The target surface in question is a largely hydrophobic helix face, edged with charged residues and flanked by strands and loops. It belongs to a DUF1659 domain-containing protein from Enterococcus, and the binder is a nanobody. All structures and binding effects here are computed and would need confirming by experiment.

Target sequence: MIQKLSTKLQVQLSVPGVEKLKKITFSNVVDNPEEAEIIKLGEIMTELDQDDTLLDGVIITSQSRVTKN

Starting nanobody: EVQLVESGGGVVQPGGSLRLSCAASGFAFELYLMYWYRQAAGIERELIAAIFQDGIARYVDSVKGRFTISRDNSENTMYLQMNSLRAEDTGLYYCARGFFFGGSGRRRLDFPESWGQGTLVTVSS

The two are predicted to dock like this:
Amino acid sequence: MIQKLSTKLQVQLSVPGVEKLKKITFSNVVDNPEEAEIIKLGEIMTELDQDDTLLDGVIITSQSRVTKN
Amino acid sequence: EVQLVESGGGVVQPGGSLRLSCAASGFAFELYLMYWYRQAAGIERELIAAIFQDGIARYVDSVKGRFTISRDNSENTMYLQMNSLRAEDTGLYYCARGFFFGGSGRRRLDFPESWGQGTLVTVSS
């Protein structure tokens, strides 16, 4: 039996001249979130960050568990 | 029916303070990310602050340190405390319903846009 446990989103923001991405994590998200909603979340987080911040992307991480039952 | 009603706007001198309220009804307010936007004449609406269901707040640079967003989930009400007001803060202030962070143990991402009618803030000497 495969049981999905969790999905998390990591919004990745870039600042010109800085190689390291700024990362904002949202845990315990429902399975298979819609791409358009994920991008809207990223855009809002970008607007709420400092000037010149850009949305680089969002990493989706999912965890599942397999049991014998 | 989803309703968002802003209040608390008015005329104030530079350096003054106002507290805006956003009364929400028709949805599970405690499960939503909520926003404040403002619109000055001739300019597009701009996002100024957001508050998560757990009370974490985020602000744009232009209002950091002057504005404080808060929420009272038991009263289905969001607030914006505005201090050290400037002429450039003049505009129509809207609350908006953002992402749905609901569900039993899991957060849904849903963006069912809903807006209030706005409350006018005028900062003039």
């Amino acid at each position: 039996m495969i049981q999905k446990l969790s999905t998390k989103l990591q919004v990745q923001l870039s600042v010109p001249g800085v190689e390291k991405l700024k990362k904002i994590t949202f845990s315990n998200v429902v399975d298979n979130p819609e791409e358009a909603e994920i991008i809207k979340l990223g855009e809002i987080m970008t607007e709420l960050d400092q000037d010149d911040t850009l949305l680089d992307g969002v990493i989706i991480t999912s965890q599942s568990r397999v049991t014998k039952n | 029916e989803v309703q968002l009603v802003e209040s608390g706007g008015g005329v104030v001198q530079p350096g003054g303070s106002l507290r805006l309220s956003c009364a929400a009804s028709g949805f599970a307010f405690e499960l939503y990310l909520m926003y404040w936007y403002r619109q000055a004449a001739g300019i597009e609406r701009e996002l100024i602050a957001a508050i998560f269901q757990d009370g974490i707040a985020r602000y744009v640079d232009s209002v950091k340190g002057r504005f404080t967003i808060s929420r009272d989930n038991s009263e289905n009400t969001m607030y914006l405390q505005m201090n050290s007001l400037r002429a450039e803060d003049t505009g129509l202030y809207y609350c908006a319903r953002g992402f749905f962070f609901g569900g039993s143990g899991r957060r849904r991402l849903d963006f069912p846009e809903s807006w209030g009618q706005g409350t006018l803030v005028t900062v003039s000497s």

Numbering runs sequentially along each chain, with no antibody scheme. At the start, nanobody Y35, L47, F52, R58, F99 and F111 lie along the target helix from E37 to L48. Each mutant edits the best nanobody so far, the incumbent, and is compared with it.

Would R58D make a stronger or weaker binder?

Result: Weaker, by prediction. In CDR2, R58 rests against target M45 and L48, and with aspartate no reliable complex emerges. A short acid probably cannot replace arginine's long carbon stem on this greasy patch.

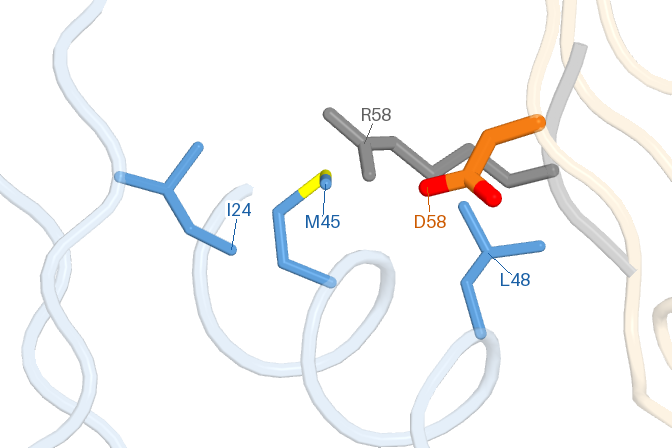
R58D beside target I24, M45 and L48, with the old side chain gray, the new one orange and target residues blue. Here and below, any dashes link polar atoms that lie close in one sampled model; some don't hold up in repeat predictions, and the text doesn't count them.

Is the A50L, F99W mutant better, worse or the same?

Result: Predicted to be worse. CDR2's A50 only grazes target L48, while CDR3's F99 meets target E37 and L41. Enlarging both leaves the docking uncertain, perhaps through crowding at either site.

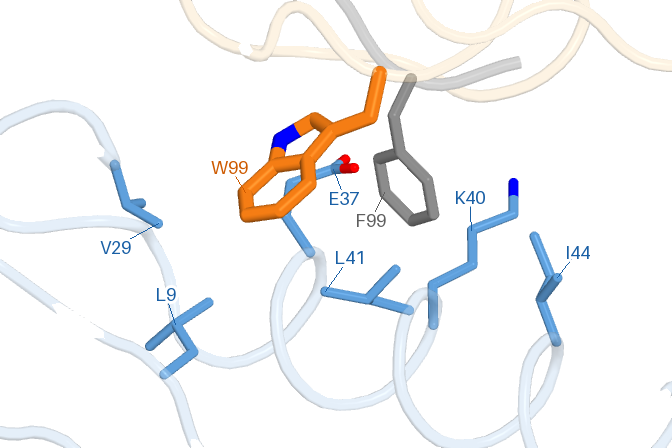
F99W near target E37, K40, L41 and I44.

True or false: R58F binds less tightly than the incumbent?

Result: True, in the prediction. A ring might seem suited to target M45 and L48, yet this mutant finds no convincing placement. Hydrophobicity alone apparently does not substitute for arginine's reach, flexibility or charge.

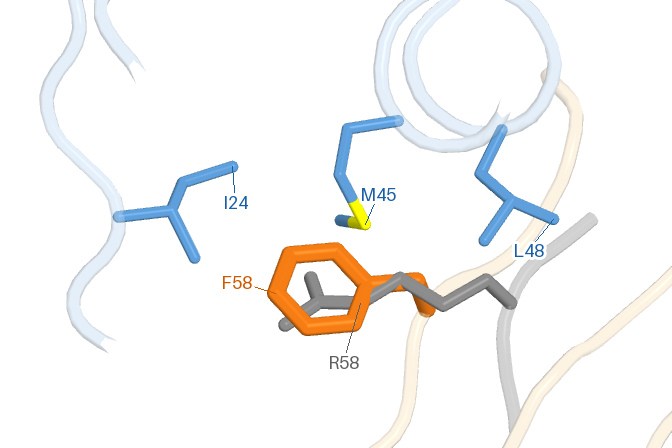
R58F beside target I24, M45 and L48.

Is R107L with R108H a gain, a loss or neutral?

Result: A predicted gain, and both edits stay. The two CDR3 arginines only brushed target V30. Now L107 nestles against target F26 and V29 and makes backbone-to-backbone hydrogen bonds with N28 and V30, while binder H108 leans on V30. The loop appears to pair with the target like a strand, although binder F52 and V60 lose contacts.

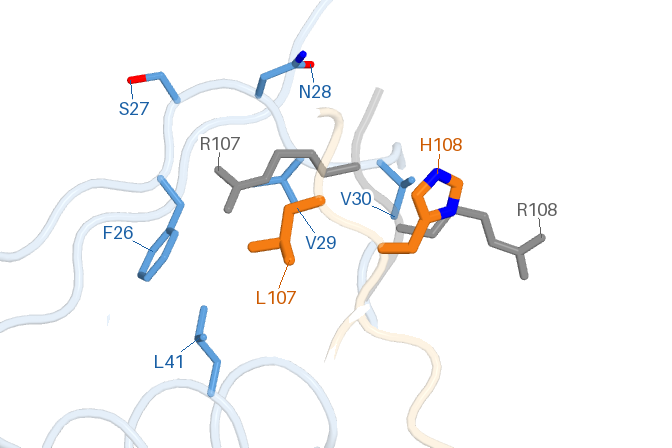
R107L and R108H along target F26 to V30.

Does binding rise after F111Y?

Result: Yes, predicted binding rises, and Y111 is kept. In the incumbent, CDR3's F111 has no lasting contact, whereas tyrosine lies against target K40. Its polar tip may suit this charged rim. Binder R106 also trades a salt bridge with target D31 for a hydrogen bond to N28.

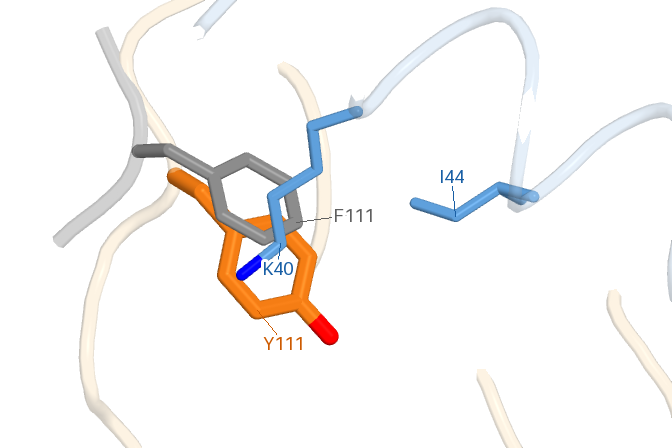
F111Y near target K40 and I44.

Gain, loss or no change from L33W?

Result: A computed gain, so W33 joins the incumbent. Leucine at this CDR1 position had no consistent partner. Tryptophan reaches target F26, L41 and M45, plausibly because its broad ring spans the hydrophobic surface between strand and helix.

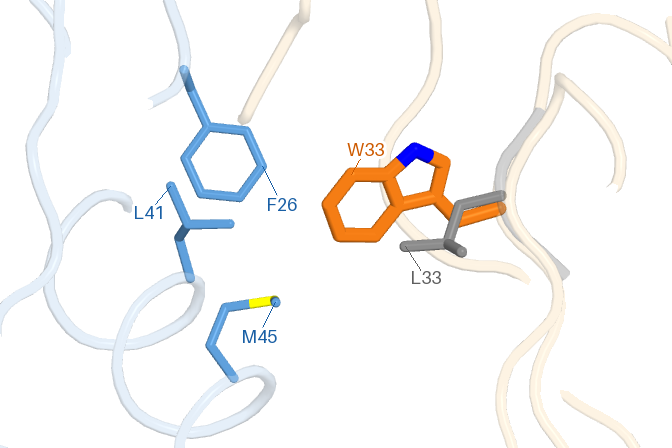
L33W with target F26, L41 and M45.

Would Y35A give a stronger or weaker binder?

Result: Far weaker, as modelled. CDR1's Y35 covers target I44, and alanine falls short. Binder L47 also loses target I44 and E47, suggesting that the ring supports its neighbours. Binder F99 picks up I44 without rescuing the mutant.

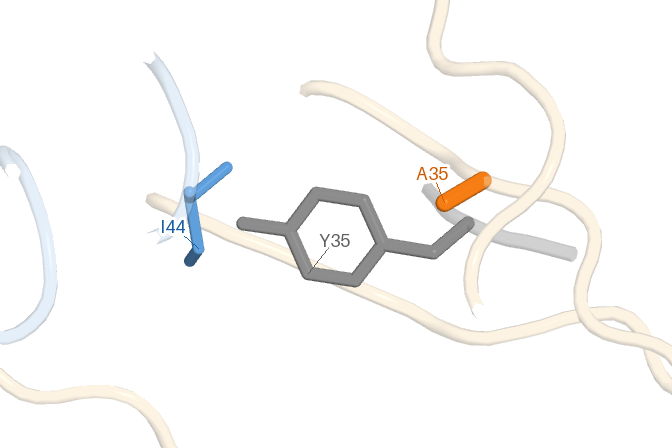
Y35A beside target I44.

Is G105Y with L107W better, worse or the same?

Result: Worse, by computation. W107 keeps leucine's contacts and adds a hydrogen bond to the target S27 backbone, but Y105 loses glycine's backbone hydrogen bond to target N28. Either bulky ring could be straining CDR3.

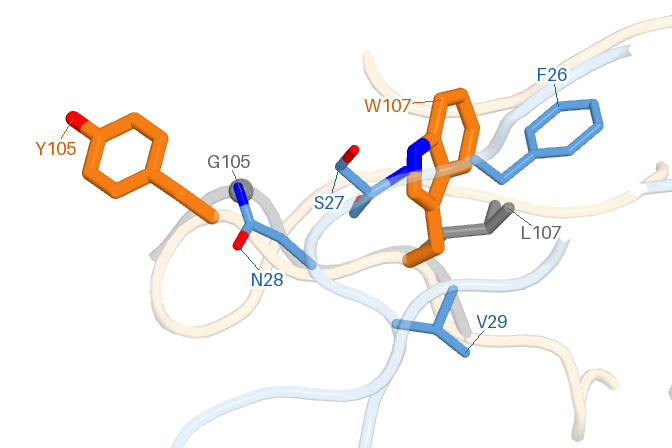
G105Y and L107W along target F26 to V29.

True or false: A50I loosens binding?

Result: True, predicted binding falls. Both side chains touch target L48, but with isoleucine, binder L47, F52 and D61 each lose a contact. The branched side chain may wedge the surfaces apart.

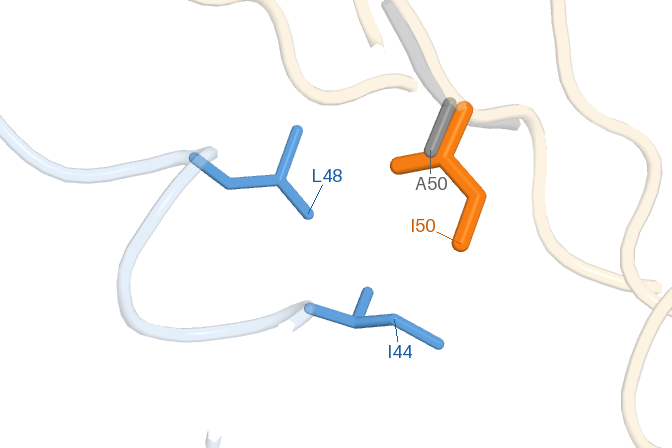
A50I near target I44 and L48.

How would you label D110H: gain, loss or neutral?

Result: Neutral in the prediction, so D110 stays. This CDR3 aspartate sits near the like charge of target E37, while histidine touches E37 and hydrogen bonds to it. The contacts do not explain why that brings no benefit.

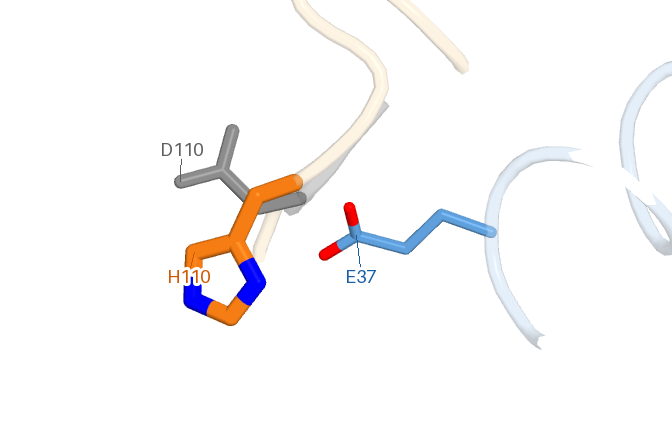
D110H beside target E37.

Does binding rise after L107Y and D110S?

Result: No, it is predicted to fall. Y107 retains leucine's contacts and S110 hydrogen bonds to target E37, but binder G105 loses its bond to target N28. Tyrosine may shift the loop, though the edits cannot be separated.

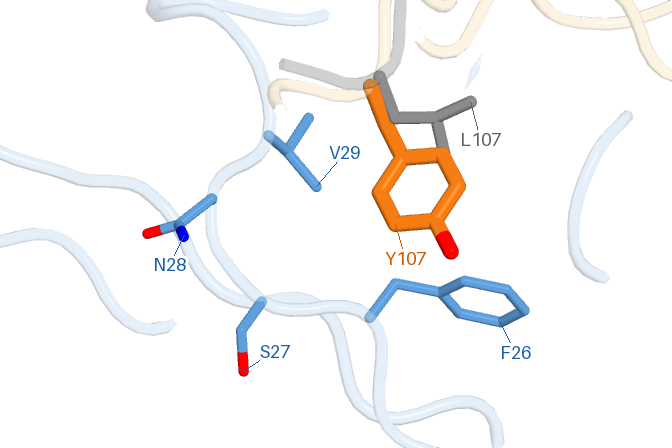
L107Y along target F26 to V29.

Gain, loss or no change from F99S with G102D?

Result: A modelled gain, and both CDR3 edits carry forward. Serine gives up phenylalanine's contacts with target K40 and L41, and position 102 has no stable contact before or after. Binder Y111 regains target K40, while W33, R106 and L109 each shed a contact. These changes offer no clear explanation.

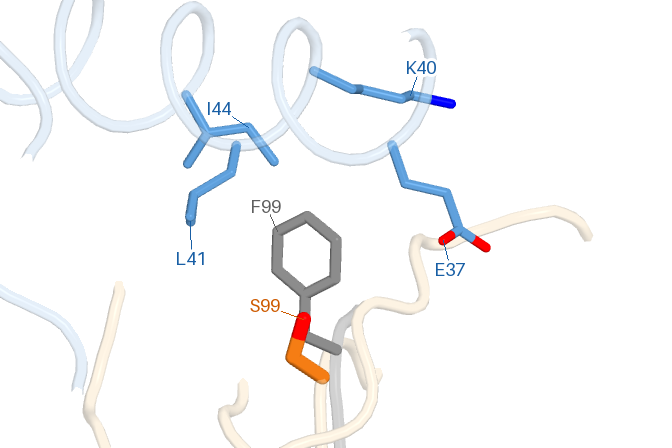
F99S near target E37, K40, L41 and I44.

Would L107R make the binder stronger or weaker?

Result: Weaker, as computed. Restoring arginine preserves the backbone bonds to target N28 and V30 but loses the packing against F26 and V29. This single edit suggests that leucine's hydrophobic side chain matters in its own right.

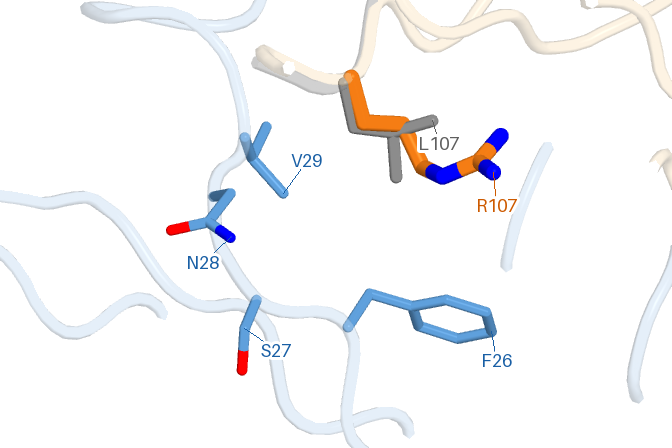
L107R along target F26 to V29.

Is G105H with L109K better, worse or the same?

Result: Predicted to be far worse, with no dependable bound structure. G105 only skims target N28, but CDR3's L109 sits among target L9, E37 and I38. Burying a charge there is a likely cost, though losing the flexible glycine may contribute.

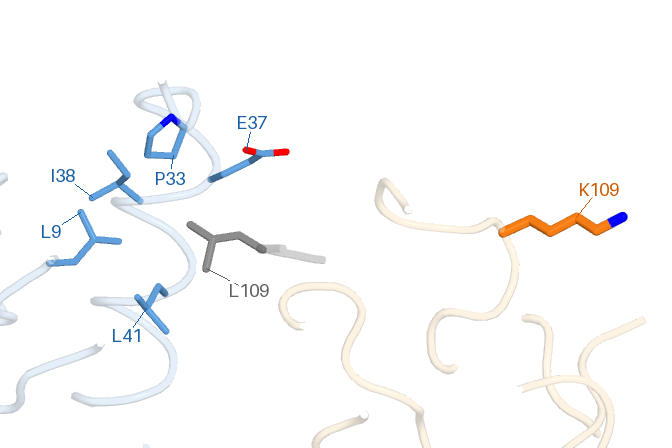
L109K, overlaid on the incumbent's pose, near target L9, E37 and I38.

True or false: D102Y with L107I binds less tightly?

Result: True, and by a large predicted margin. Position 102 still has no regular partner. I107 keeps target F26 and the backbone bonds but no longer packs against V29. Isoleucine's branching may fit poorly, or D102 may matter indirectly.

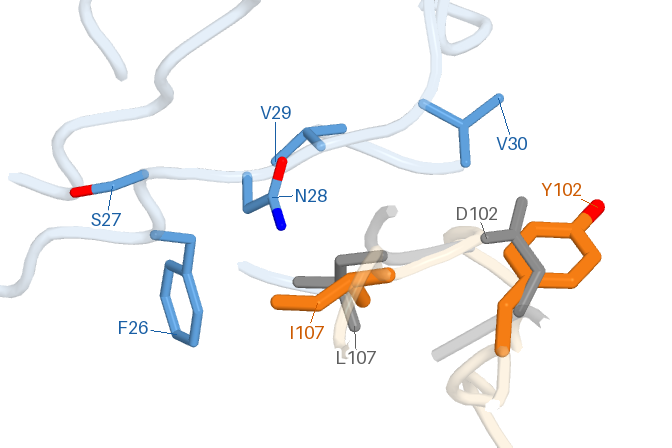
L107I and D102Y with target F26 to V30.

Is L109V a gain, a loss or neutral?

Result: A predicted loss. Valine keeps target E37 and picks up L41 but lets go of L9 and I38. It is still hydrophobic, so the likely problem is its shorter reach.

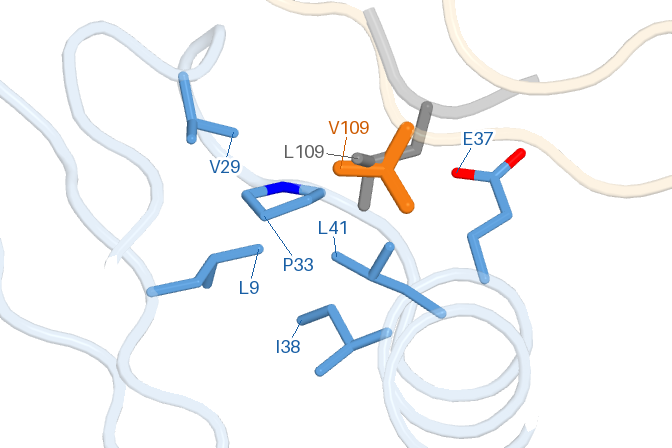
L109V among target L9, E37, I38 and L41.

Does binding rise after L109D?

Result: No, computed binding drops sharply, and the mutant cannot be placed reliably. Aspartate would remove leucine's contact with hydrophobic target L9 and I38 and put an acid beside E37, both probably costly.

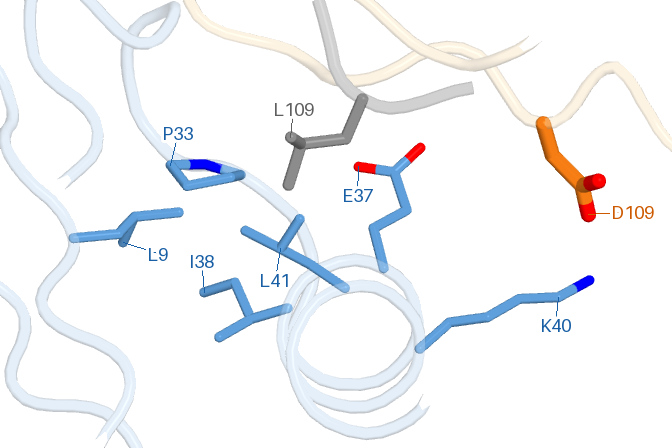
L109D, overlaid on the incumbent's pose, near target L9, E37 and I38.

Gain, loss or no change from F52L?

Result: A modelled loss. CDR2's F52 rests on target M45, while leucine holds no contact. The ring seems to supply the necessary reach, and aromatics generally pair well with methionine.

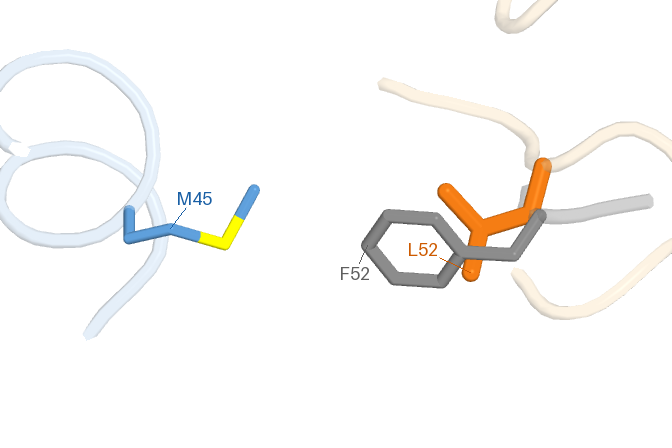
F52L beside target M45.

Would W33K with H108D bind more strongly or more weakly?

Result: Far more weakly, by prediction, with no trustworthy docking. W33 covered target F26 and L41, and H108 covered target V30. Both edits set charges against hydrophobic surface, so either could be responsible.

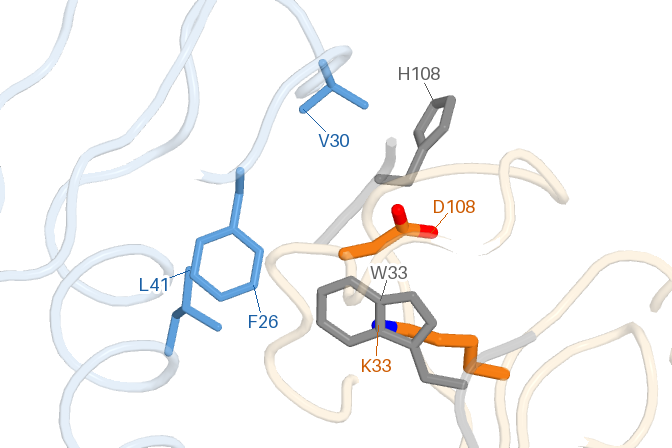
W33K and H108D with target F26, V30 and L41.

The best design overall carries L33W, F99S, G102D, R107L, R108H and F111Y. It is predicted to bind far better than the starting nanobody, and its interface is modelled with confidence.

Final nanobody: EVQLVESGGGVVQPGGSLRLSCAASGFAFELYWMYWYRQAAGIERELIAAIFQDGIARYVDSVKGRFTISRDNSENTMYLQMNSLRAEDTGLYYCARGSFFDGSGRLHLDYPESWGQGTLVTVSS

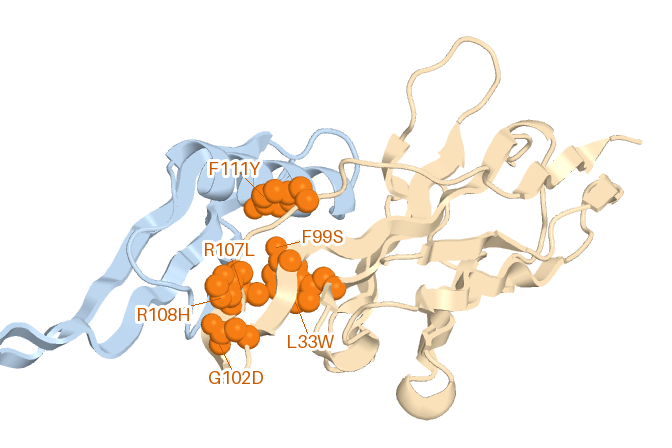
The final complex, target in pale blue and nanobody in pale orange, with side chains changed from the start as orange spheres.

So what does this target want? The predictions favor well-fitted hydrophobic side chains over its helix and adjoining strand. Binder aromatics carry much of this: W33 on target F26 and L41, Y35 on target I44, and F52 on target M45, with Y111 at the charged rim by target E37 and K40. Around target L48, they favor a small alanine at binder position 50 and a long arginine at 58.

In CDR3, they favor leucine at 107, against target F26 and V29 with its backbone bonded to N28 and V30, and leucine at 109, reaching target L9 and I38. They argue against charges at either position, against shrinking 35, 52 or 109, and against enlarging 50. Rings or isoleucine at 107, bulk at 105 and charges at 33 or 108 also look best avoided, although that evidence comes from paired edits.